The starting design is a 90-residue minibinder that lies against an M48 family metallopeptidase from Clostridioides difficile.

Target sequence: KCLYVGEEYHLVIKELLRDSVKKSNCRITINEYQIVVQTNDTSTDFIKKSLKSWYKMESERIVLERIDFLKLNCEIMKQLVPASVKVKEQNKRWGSCTAQKNIYINSKISMARLDVIDYVIIHEFSHLVHMNHSKKFYDLVKSIMPDYKDKENWLKINGYKIII

Starting binder sequence: QPLGDFSHPASEEAQRIDDELLNAEDELDDLLLGDVSPEQRRAIRRLRRRANRLQDELEDLEEQGPNANPEDYERFYRELEEFRREFRQQ

Predicted structure:
């Protein structure tokens, strides 16, 4: 089973017939019950690589959409302007923010619930003002998302499931 | 303790090194978008992986805190300097 936006889906591999072309390719789609990988290469390595790329692309799309949503709905978020926001594969963290104001969000974040994705964005954007996890940092996070602890808790409980 | 899933280096030095490695990965990714030979491409990808490993190692060492073996920090800094030297050549 695979997570997508906080829900579990059945992974389905549909093998495509090969014409004369030998190049491995796939198309990944999602419906209400399944994540479907249509591919001419059913090797485990290719499927895994393809899924990683798909989740990264979905994370890039969703993060951009949620940043826009948060800025439309929160004046504080409008005032927080990073130098860059990128999606990056990271093994031990959901996100990071450099002193140069470059923000990185984990490429697997599209597996998490939408409100948890929002929390990770808010968390990293709050580092633009408070680099340390001080009381002032969490006061800022709370002013944007009063129930942020529920999202933290979701990550604690479900983080082990966010693997490809 | 943060939820272990966010950037929060324990020291200012660790924060600077982590920032450096993240920025280096970005610069290496930018190089991969340009015209590079297949040999250069392989070297750049290896270097990017080394940066990522160094970030993981730094995080592990900082989490161990007082229990960290000083020899592991010495090895980390040696590997970091080797990375810096090779990165400058790119």
């Amino acid at each position: 089973k695979c997570l997508y936006v906080g829900e579990e889906y059945h992974l389905v591999i549909k093998e495509l017939l090969r014409d004369s072309v030998k190049k491995s390719n796939c198309r990944i789609t999602i419906n209400e019950y399944q994540i479907v990988v249509q591919t001419n290469d059913t090797s485990t390595d290719f499927i895994k690589k393809s899924l990683k790329s798909w989740y990264k692309m979905e994370s890039e799309r969703i993060v951009l959409e949620r940043i826009d949503f948060l800025k439309l709905n929160c004046e504080i978020m409008k005032q927080l302007v990073p130098a860059s926001v990128k999606v990056k594969e990271q093994n031990k963290r959901w996100g990071s923010c450099t002193a140069q104001k470059n923000i990185y969000i984990n490429s697997k974040i599209s597996m998490a619930r939408l409100d948890v994705i929002d929390y990770v964005i808010i968390h990293e954007f709050s580092h633009l003002v408070h680099m340390n996890h001080s009381k002032k940092f969490y006061d800022l996070v709370k002013s944007i998302m009063p129930d942020y602890k529920d999202k933290e808790n979701w990550l604690k409980i479900n983080g082990y499931k966010i693997i490809i | 303790q943060p939820l272990g899933d966010f950037s929060h280096p324990a020291s200012e030095e660790a924060q600077r090194i982590d920032d450096e490695l993240l920025n280096a990965e970005d610069e290496l990714d930018d190089l991969l978008l340009g015209d590079v030979s297949p040999e250069q491409r392989r070297a750049i990808r290896r270097l990017r992986r080394r940066a990522n490993r160094l970030q993981d190692e730094l995080e592990d060492l900082e989490e161990q805190g007082p229990n960290a073996n000083p020899e592991d920090y010495e090895r980390f800094y040696r590997e970091l300097e080797e990375f810096r030297r090779e990165f400058r050549q790119q």

The structures and binding effects described here come from computation, not measurement.

In the binder's N-terminal loop, Asp5 pairs backbone to backbone with target Trp94, and Phe6 sits in a pocket lined by target Trp94, Tyr119, Val120, His123 and Leu155. Helix 1 crosses the target's strands, laying Leu22 against target Lys88, Thr98 and Tyr104, while its Asp18, Glu25 and Asp26 form salt bridges with target Arg93, Lys88 and Lys86, respectively. Helix 2 meets the target loop bearing Asn91, Lys92 and Arg93 through Asp56, Glu59 and Asp60.

Each variant is compared with the parent sequence, the best design up to that point. All mutations are in the binder.

## Variant 1: Glu59→Asp

Once Glu59→Asp is introduced, the binder is predicted to bind neither more tightly nor more weakly. The shorter acid keeps the salt bridge to target Arg93 but no longer rests against Lys92, a contact that appears dispensable.

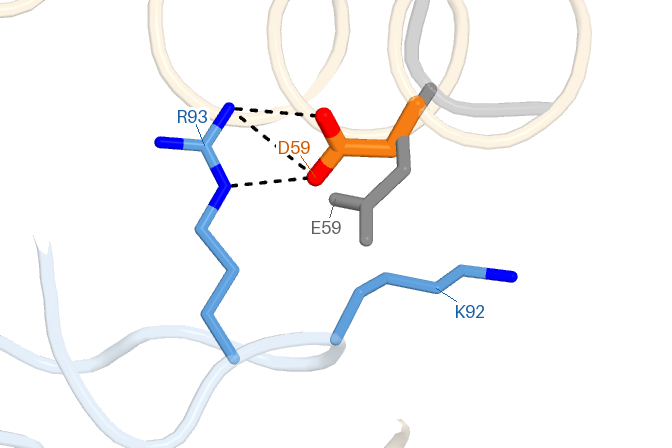
Glu59→Asp beside target Lys92 and Arg93, with the old side chain gray, the new one orange and target residues blue. Each close-up shows one of several predicted models, with close polar atoms joined by dashes; the text goes by what most predictions agree on, which may be fewer bonds.

## Variant 2: Leu3→Phe

With Leu3→Phe, the modelled interaction with the target is preserved. Leu3 has no stable partner, and the ring only grazes target Lys92, Gly159 and Tyr160, probably burying too little surface to matter.

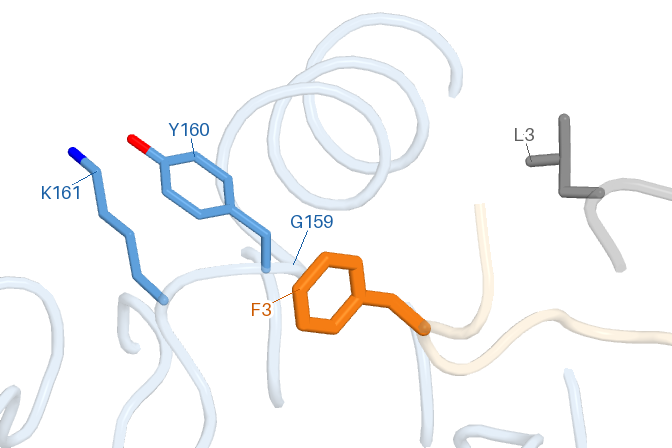
Leu3→Phe near target Gly159 and Tyr160, with the old binder overlaid on the new pose.

## Variant 3: Phe6→Leu

Adding Phe6→Leu is expected to leave binding no different. Leucine occupies the same pocket but falls short of target Leu155. Binder Asp5 loses its backbone bond to target Trp94, while binder Leu3 finds target Ile162, so losses and gains may cancel.

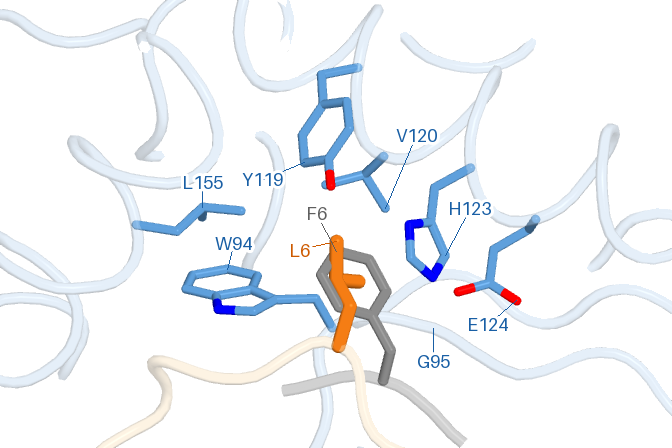
Phe6→Leu among target Trp94, Tyr119, Val120, His123 and Leu155.

## Variant 4: Pro2→Leu

In predicted binding, Pro2→Leu is neither a gain nor a loss. Proline makes no lasting contact, whereas leucine leans on target Lys92 and Trp94. The loss of binder Asp5's backbone bond to Trp94 may offset this.

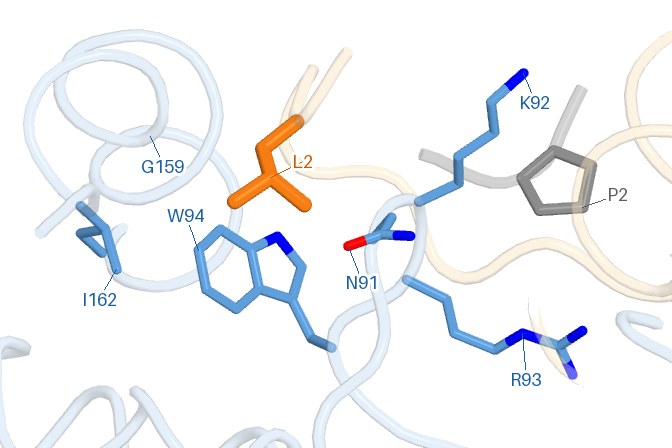
Pro2→Leu near target Lys92 and Trp94, with the old binder overlaid on the new pose.

## Variant 5: Asp19→Arg

The Asp19→Arg variant is predicted to bind less favorably than the parent sequence. Asp19, in helix 1, fits against target Thr98 and hydrogen-bonds to the Ala99 backbone. Arginine reaches to target Met131 instead, and the binder shifts. Binder Leu22 trades target Lys88 and Thr98 for Ser96, and binder Asp5 releases Trp94. New hydrogen bonds from binder Asn23 and Asp26 apparently do not compensate.

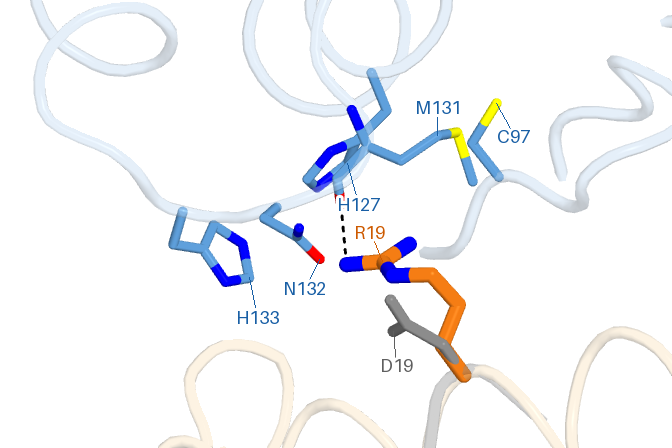
Asp19→Arg near target His127, Met131 and Asn132, with the old binder overlaid on the new pose.

## Variant 6: Phe6→His

Once Phe6→His is introduced, predicted affinity is about the same. The more polar ring gives up the pocket contacts and merely brushes target His133. Binder Asp5 loses its bond to target Trp94, while binder Asp60 settles against target Lys92. The contacts do not explain why so much is lost at no evident cost.

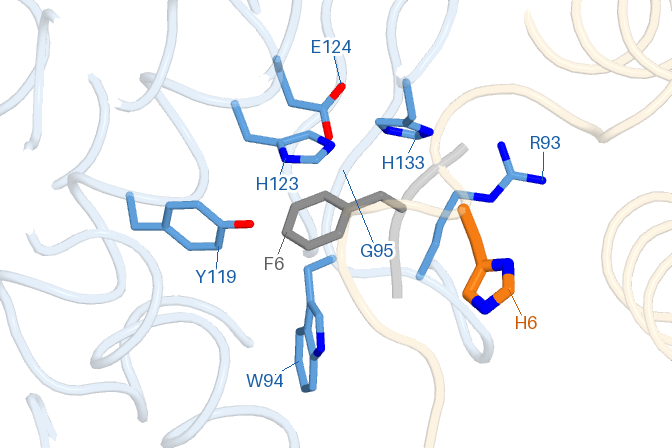
Phe6→His with target Trp94, Tyr119, His123 and His133.

## Variant 7: Asp26→Asn/Gln55→Asn

Once Asp26→Asn/Gln55→Asn is made, the modelled interaction is severely undermined. In the parent sequence, Asp26 forms a salt bridge with target Lys86 and a hydrogen bond with Tyr104, while Gln55, in helix 2, only skims target Arg93. The variant cannot be placed reliably on the target. Removing a charge beside lysine is a plausible cause, but neither mutation is tested alone.

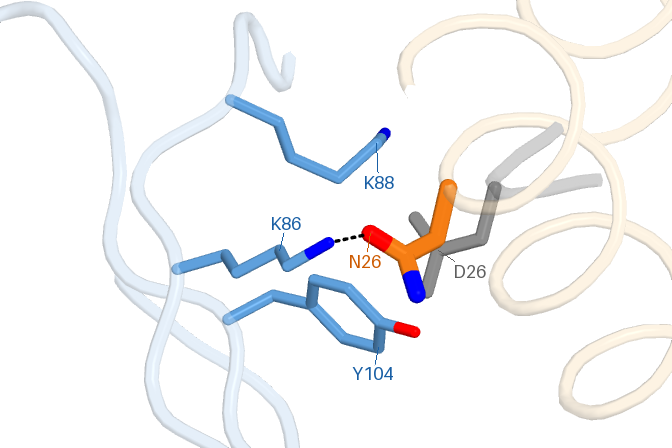
Asp26→Asn with target Lys86, Lys88 and Tyr104.

## Variant 8: Asp5→Phe

Adding Asp5→Phe should make no real difference to predicted binding. In place of the backbone bond to target Trp94, the new ring contacts Trp94, His123 and Leu155, and binder His8 engages target Met131. Binder Phe6 loses Trp94, however, suggesting that the neighboring rings compete for one surface.

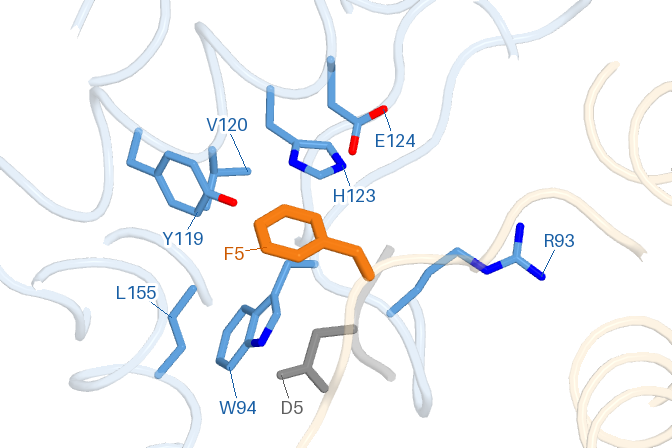
Asp5→Phe among target Trp94, His123 and Leu155.

## Variant 9: Asp5→Ala/Glu59→Asp

In computed binding, Asp5→Ala/Glu59→Asp is level with the parent sequence. Ala5 makes only glancing contact with target Lys92, Arg93 and Trp94, and Asp59 again keeps the Arg93 salt bridge. The acid at position 5 seems unnecessary here.

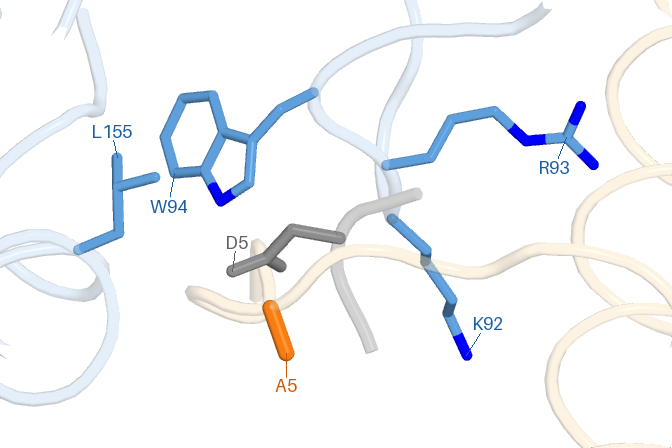
Asp5→Ala beside target Lys92, Arg93 and Trp94.

## Variant 10: Gly4→Ala/Glu59→Gln

The Gly4→Ala/Glu59→Gln variant is predicted to bind more favorably than the parent sequence. Gly4 hardly meets the target, but Ala4 nestles against target Lys92, Arg93 and Trp94 and hydrogen-bonds to Trp94 through its backbone. Gln59 exchanges the salt bridge for hydrogen bonds to target Arg93 and the Lys92 backbone.

More of the binder's loop also engages: Pro2 touches target Lys92, Leu3 reaches Tyr160, and Asp5 adds a backbone bond to Lys92. Alanine is less flexible than glycine and may steady this segment, though the credit cannot be divided between the mutations. Both are carried forward.

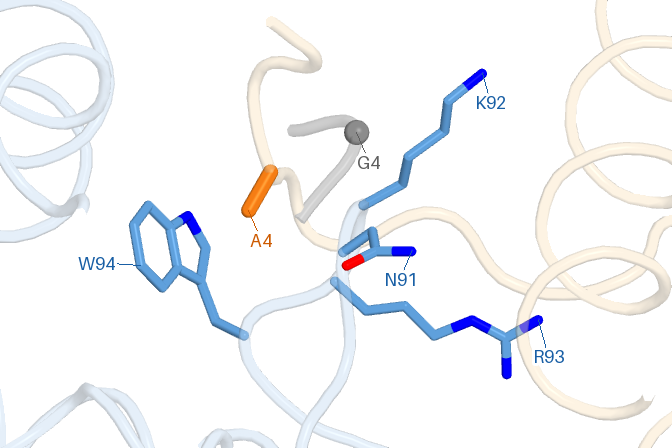
Gly4→Ala beside target Lys92, Arg93 and Trp94, with the old binder overlaid on the new pose.

## Variant 11: Asn52→Arg

Once Asn52→Arg is introduced, the design is predicted to become a tighter binder. Asn52, in helix 2, hydrogen-bonds to target Asn91 and the Glu89 backbone. Arginine lies along Glu89 and forms a salt bridge with it, and this charge pairing probably accounts for the gain. Binder Gln1 also meets target Ile163, while binder Gln59 loses its hydrogen bond to Arg93. Arg52 joins the parent sequence.

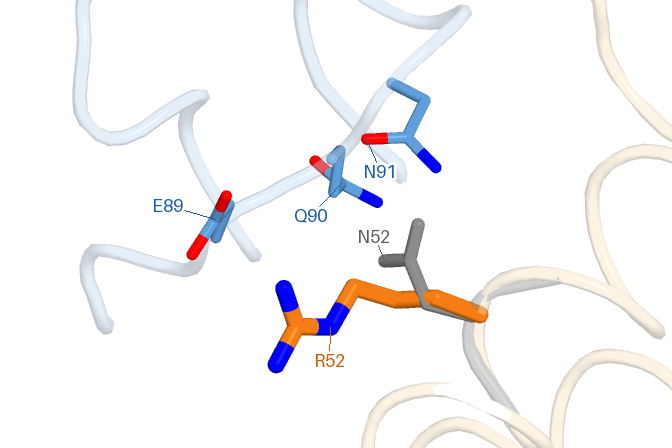
Asn52→Arg with target Glu89, Gln90 and Asn91.

## Variant 12: His8→Ser

Once His8→Ser is made, the predicted interaction is weakened. In the current parent sequence, this loop histidine rests against target His127 and Met131 and hydrogen-bonds to the Met131 backbone. Serine seems too short to do the same, making only faint contact with Met131 and His133.

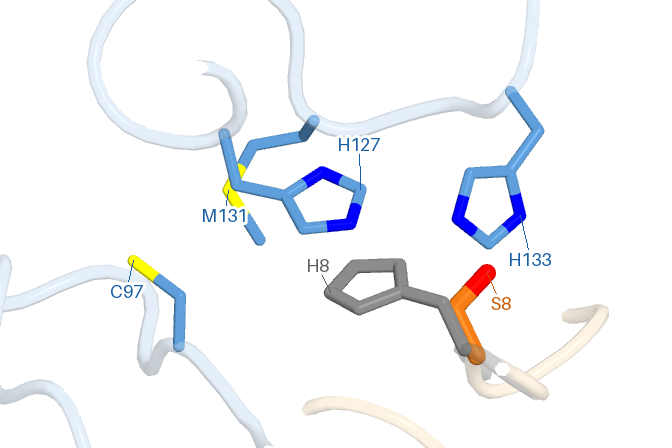
His8→Ser near target His127, Met131 and His133.

## Variant 13: Gln59→Leu

Adding Gln59→Leu is expected to make binding tighter. Leucine gives up glutamine's hydrogen bond to the target Lys92 backbone but stays against Arg93. Arginine has a hydrocarbon stem beneath its charged tip, which may suit a nonpolar neighbor. Elsewhere, binder Gln15 gains a hydrogen bond to target Asn132, and binder His8 leaves target His127. Leu59 is retained.

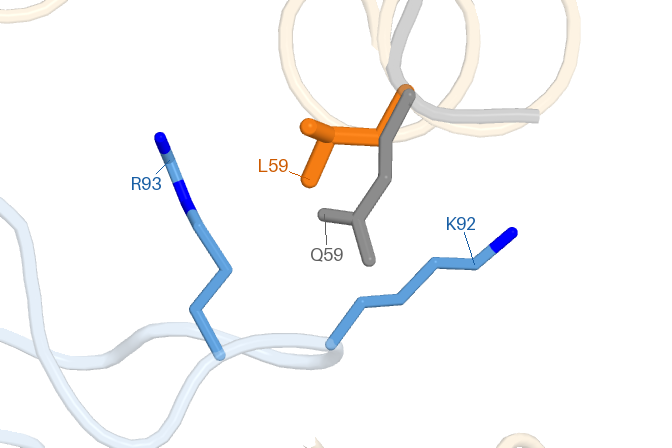
Gln59→Leu beside target Lys92 and Arg93.

## Variant 14: Phe6→Tyr/Leu59→Val

In predicted binding, Phe6→Tyr/Leu59→Val is a step backward. Tyr6 leaves the pocket and only grazes target Lys92 and Arg93, while the shorter Val59 touches Lys92 instead of Arg93. Binder Leu3 loses target Tyr160, and Ala4 loses Lys92 and Arg93. Binder Asp5 bonds to target His123 but comes close to the like charge of Glu124. Either mutation could contribute to the loss.

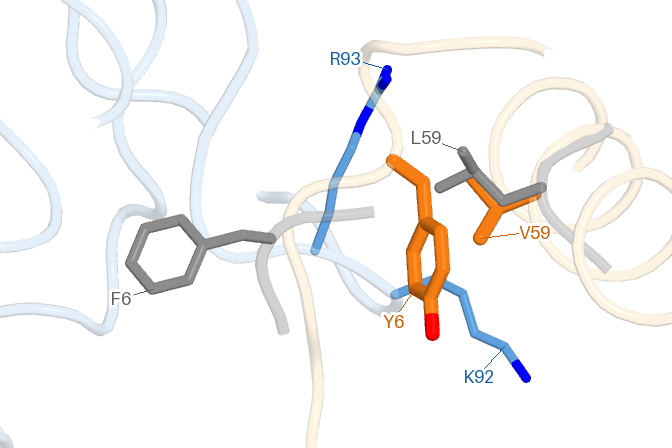
Phe6→Tyr/Leu59→Val with target Lys92 and Arg93, the old binder overlaid on the new pose.

## Variant 15: Gln55→Trp

The Gln55→Trp variant is computed to bind far less favorably than the parent sequence, where Gln55 now hydrogen-bonds to target Arg93. No dependable arrangement of the complex emerges, so the new contacts are unknown. The bulky indole may not fit between helix 2 and the target loop.

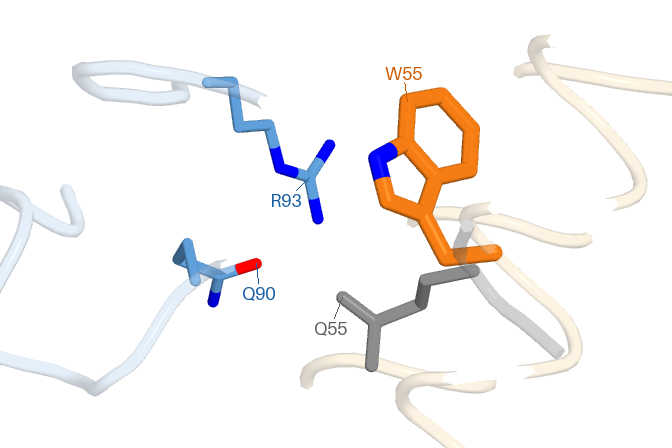
Gln55→Trp near target Gln90 and Arg93.

## Variant 16: Leu22→Tyr

Once Leu22→Tyr is introduced, the design is expected to be a much weaker binder. Leucine fills the space between target Lys88, Thr98 and Tyr104. With tyrosine the binder's placement is uncertain, perhaps because a long, rigid, hydroxyl-tipped side chain keeps helix 1 from seating on the strands.

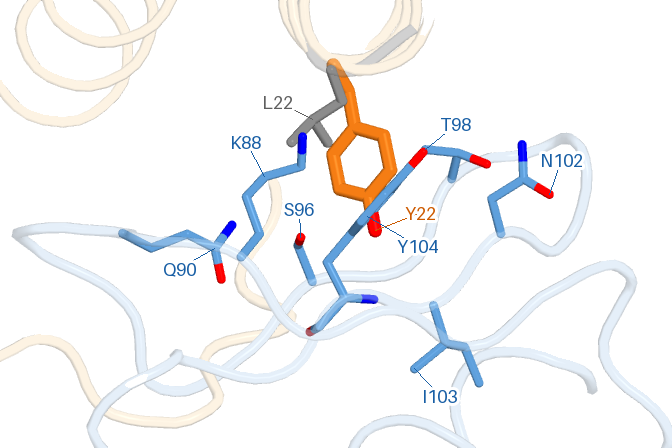
Leu22→Tyr with target Lys88, Thr98 and Tyr104, the variant overlaid on the earlier design's pose.

## Variant 17: Phe6→Tyr

Once Phe6→Tyr is made alone, the modelled interaction is undermined. Tyrosine again lies outside the pocket, just skimming target Trp94 and Gly95. Binder Leu3 moves from target Tyr160 to Lys92, and Ala4 loses Lys92 and Arg93, although binder His8 regains target His127.

The hydroxyl may fit the pocket poorly. Yet histidine also vacated the pocket, without penalty, in the starting design, so the cost here may lie in disturbing the loop contacts acquired since.

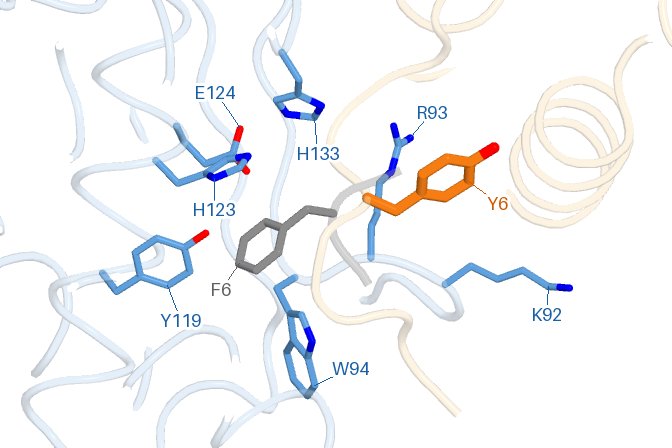
Phe6→Tyr with target Trp94, Tyr119 and His123.

## Variant 18: Asp19→Pro

Adding Asp19→Pro is expected to make binding much weaker. Proline still touches target Thr98 but cannot hydrogen-bond to the Ala99 backbone, and it tends to distort helices. The effects extend to the binder's loop, where Leu3 loses target Tyr160 and Ala4 loses Arg93 and its bond to Trp94. Both replacements of Asp19 forfeit the Ala99 bond, suggesting that it helps position the binder.

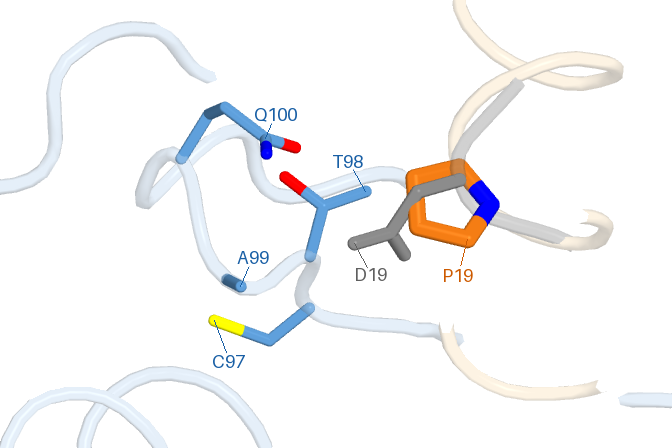
Asp19→Pro beside target Thr98, Ala99 and Gln100.

## The resulting design

The best design is variant 13, which carries Gly4→Ala/Asn52→Arg/Glu59→Leu. It is predicted to bind far better than the starting design, with a confidently modelled interface.

Final binder sequence: QPLADFSHPASEEAQRIDDELLNAEDELDDLLLGDVSPEQRRAIRRLRRRARRLQDELLDLEEQGPNANPEDYERFYRELEEFRREFRQQ

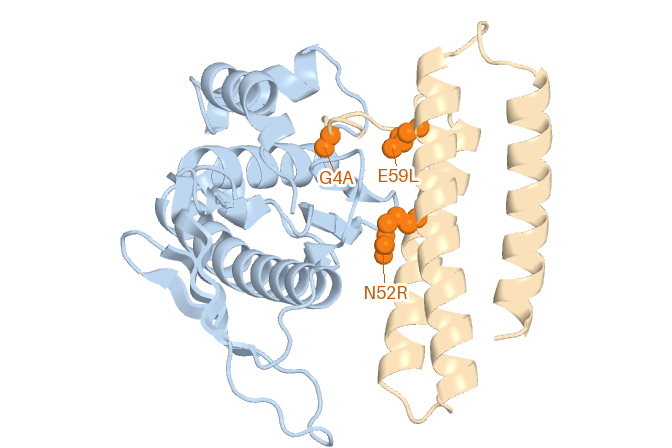
The whole final complex, with the target pale blue, the binder pale orange and side chains that differ from the start as orange spheres.

## What the target wants

In the binder's N-terminal loop, the predictions favor a backbone held against target Lys92 and Trp94, with alanine at position 4, although alanine was tested only alongside another mutation. Phenylalanine suits the pocket at position 6, and leucine was tolerated there in the starting design, whereas tyrosine is disfavored. Histidine is preferred to serine at position 8. Larger hydrophobic residues at positions 2, 3 and 5 bring no predicted gain.

On helix 1, the predictions favor a short hydrogen-bonding side chain at position 19, a compact hydrophobe at 22, and retaining the acids at 18, 25 and 26 opposite target Arg93, Lys88 and Lys86. Arginine or proline at 19 and tyrosine at 22 are best avoided, as is the paired change to asparagine at 26 and 55.

On helix 2, they favor a long, positive side chain at position 52 for target Glu89, and glutamine rather than bulky tryptophan at 55. Asp56 and Asp60, never varied, hold target Asn91 and Lys92. At position 59 the predictions favor leucine, offering target Arg93 a nonpolar surface while binder Asp18 pairs with its charge.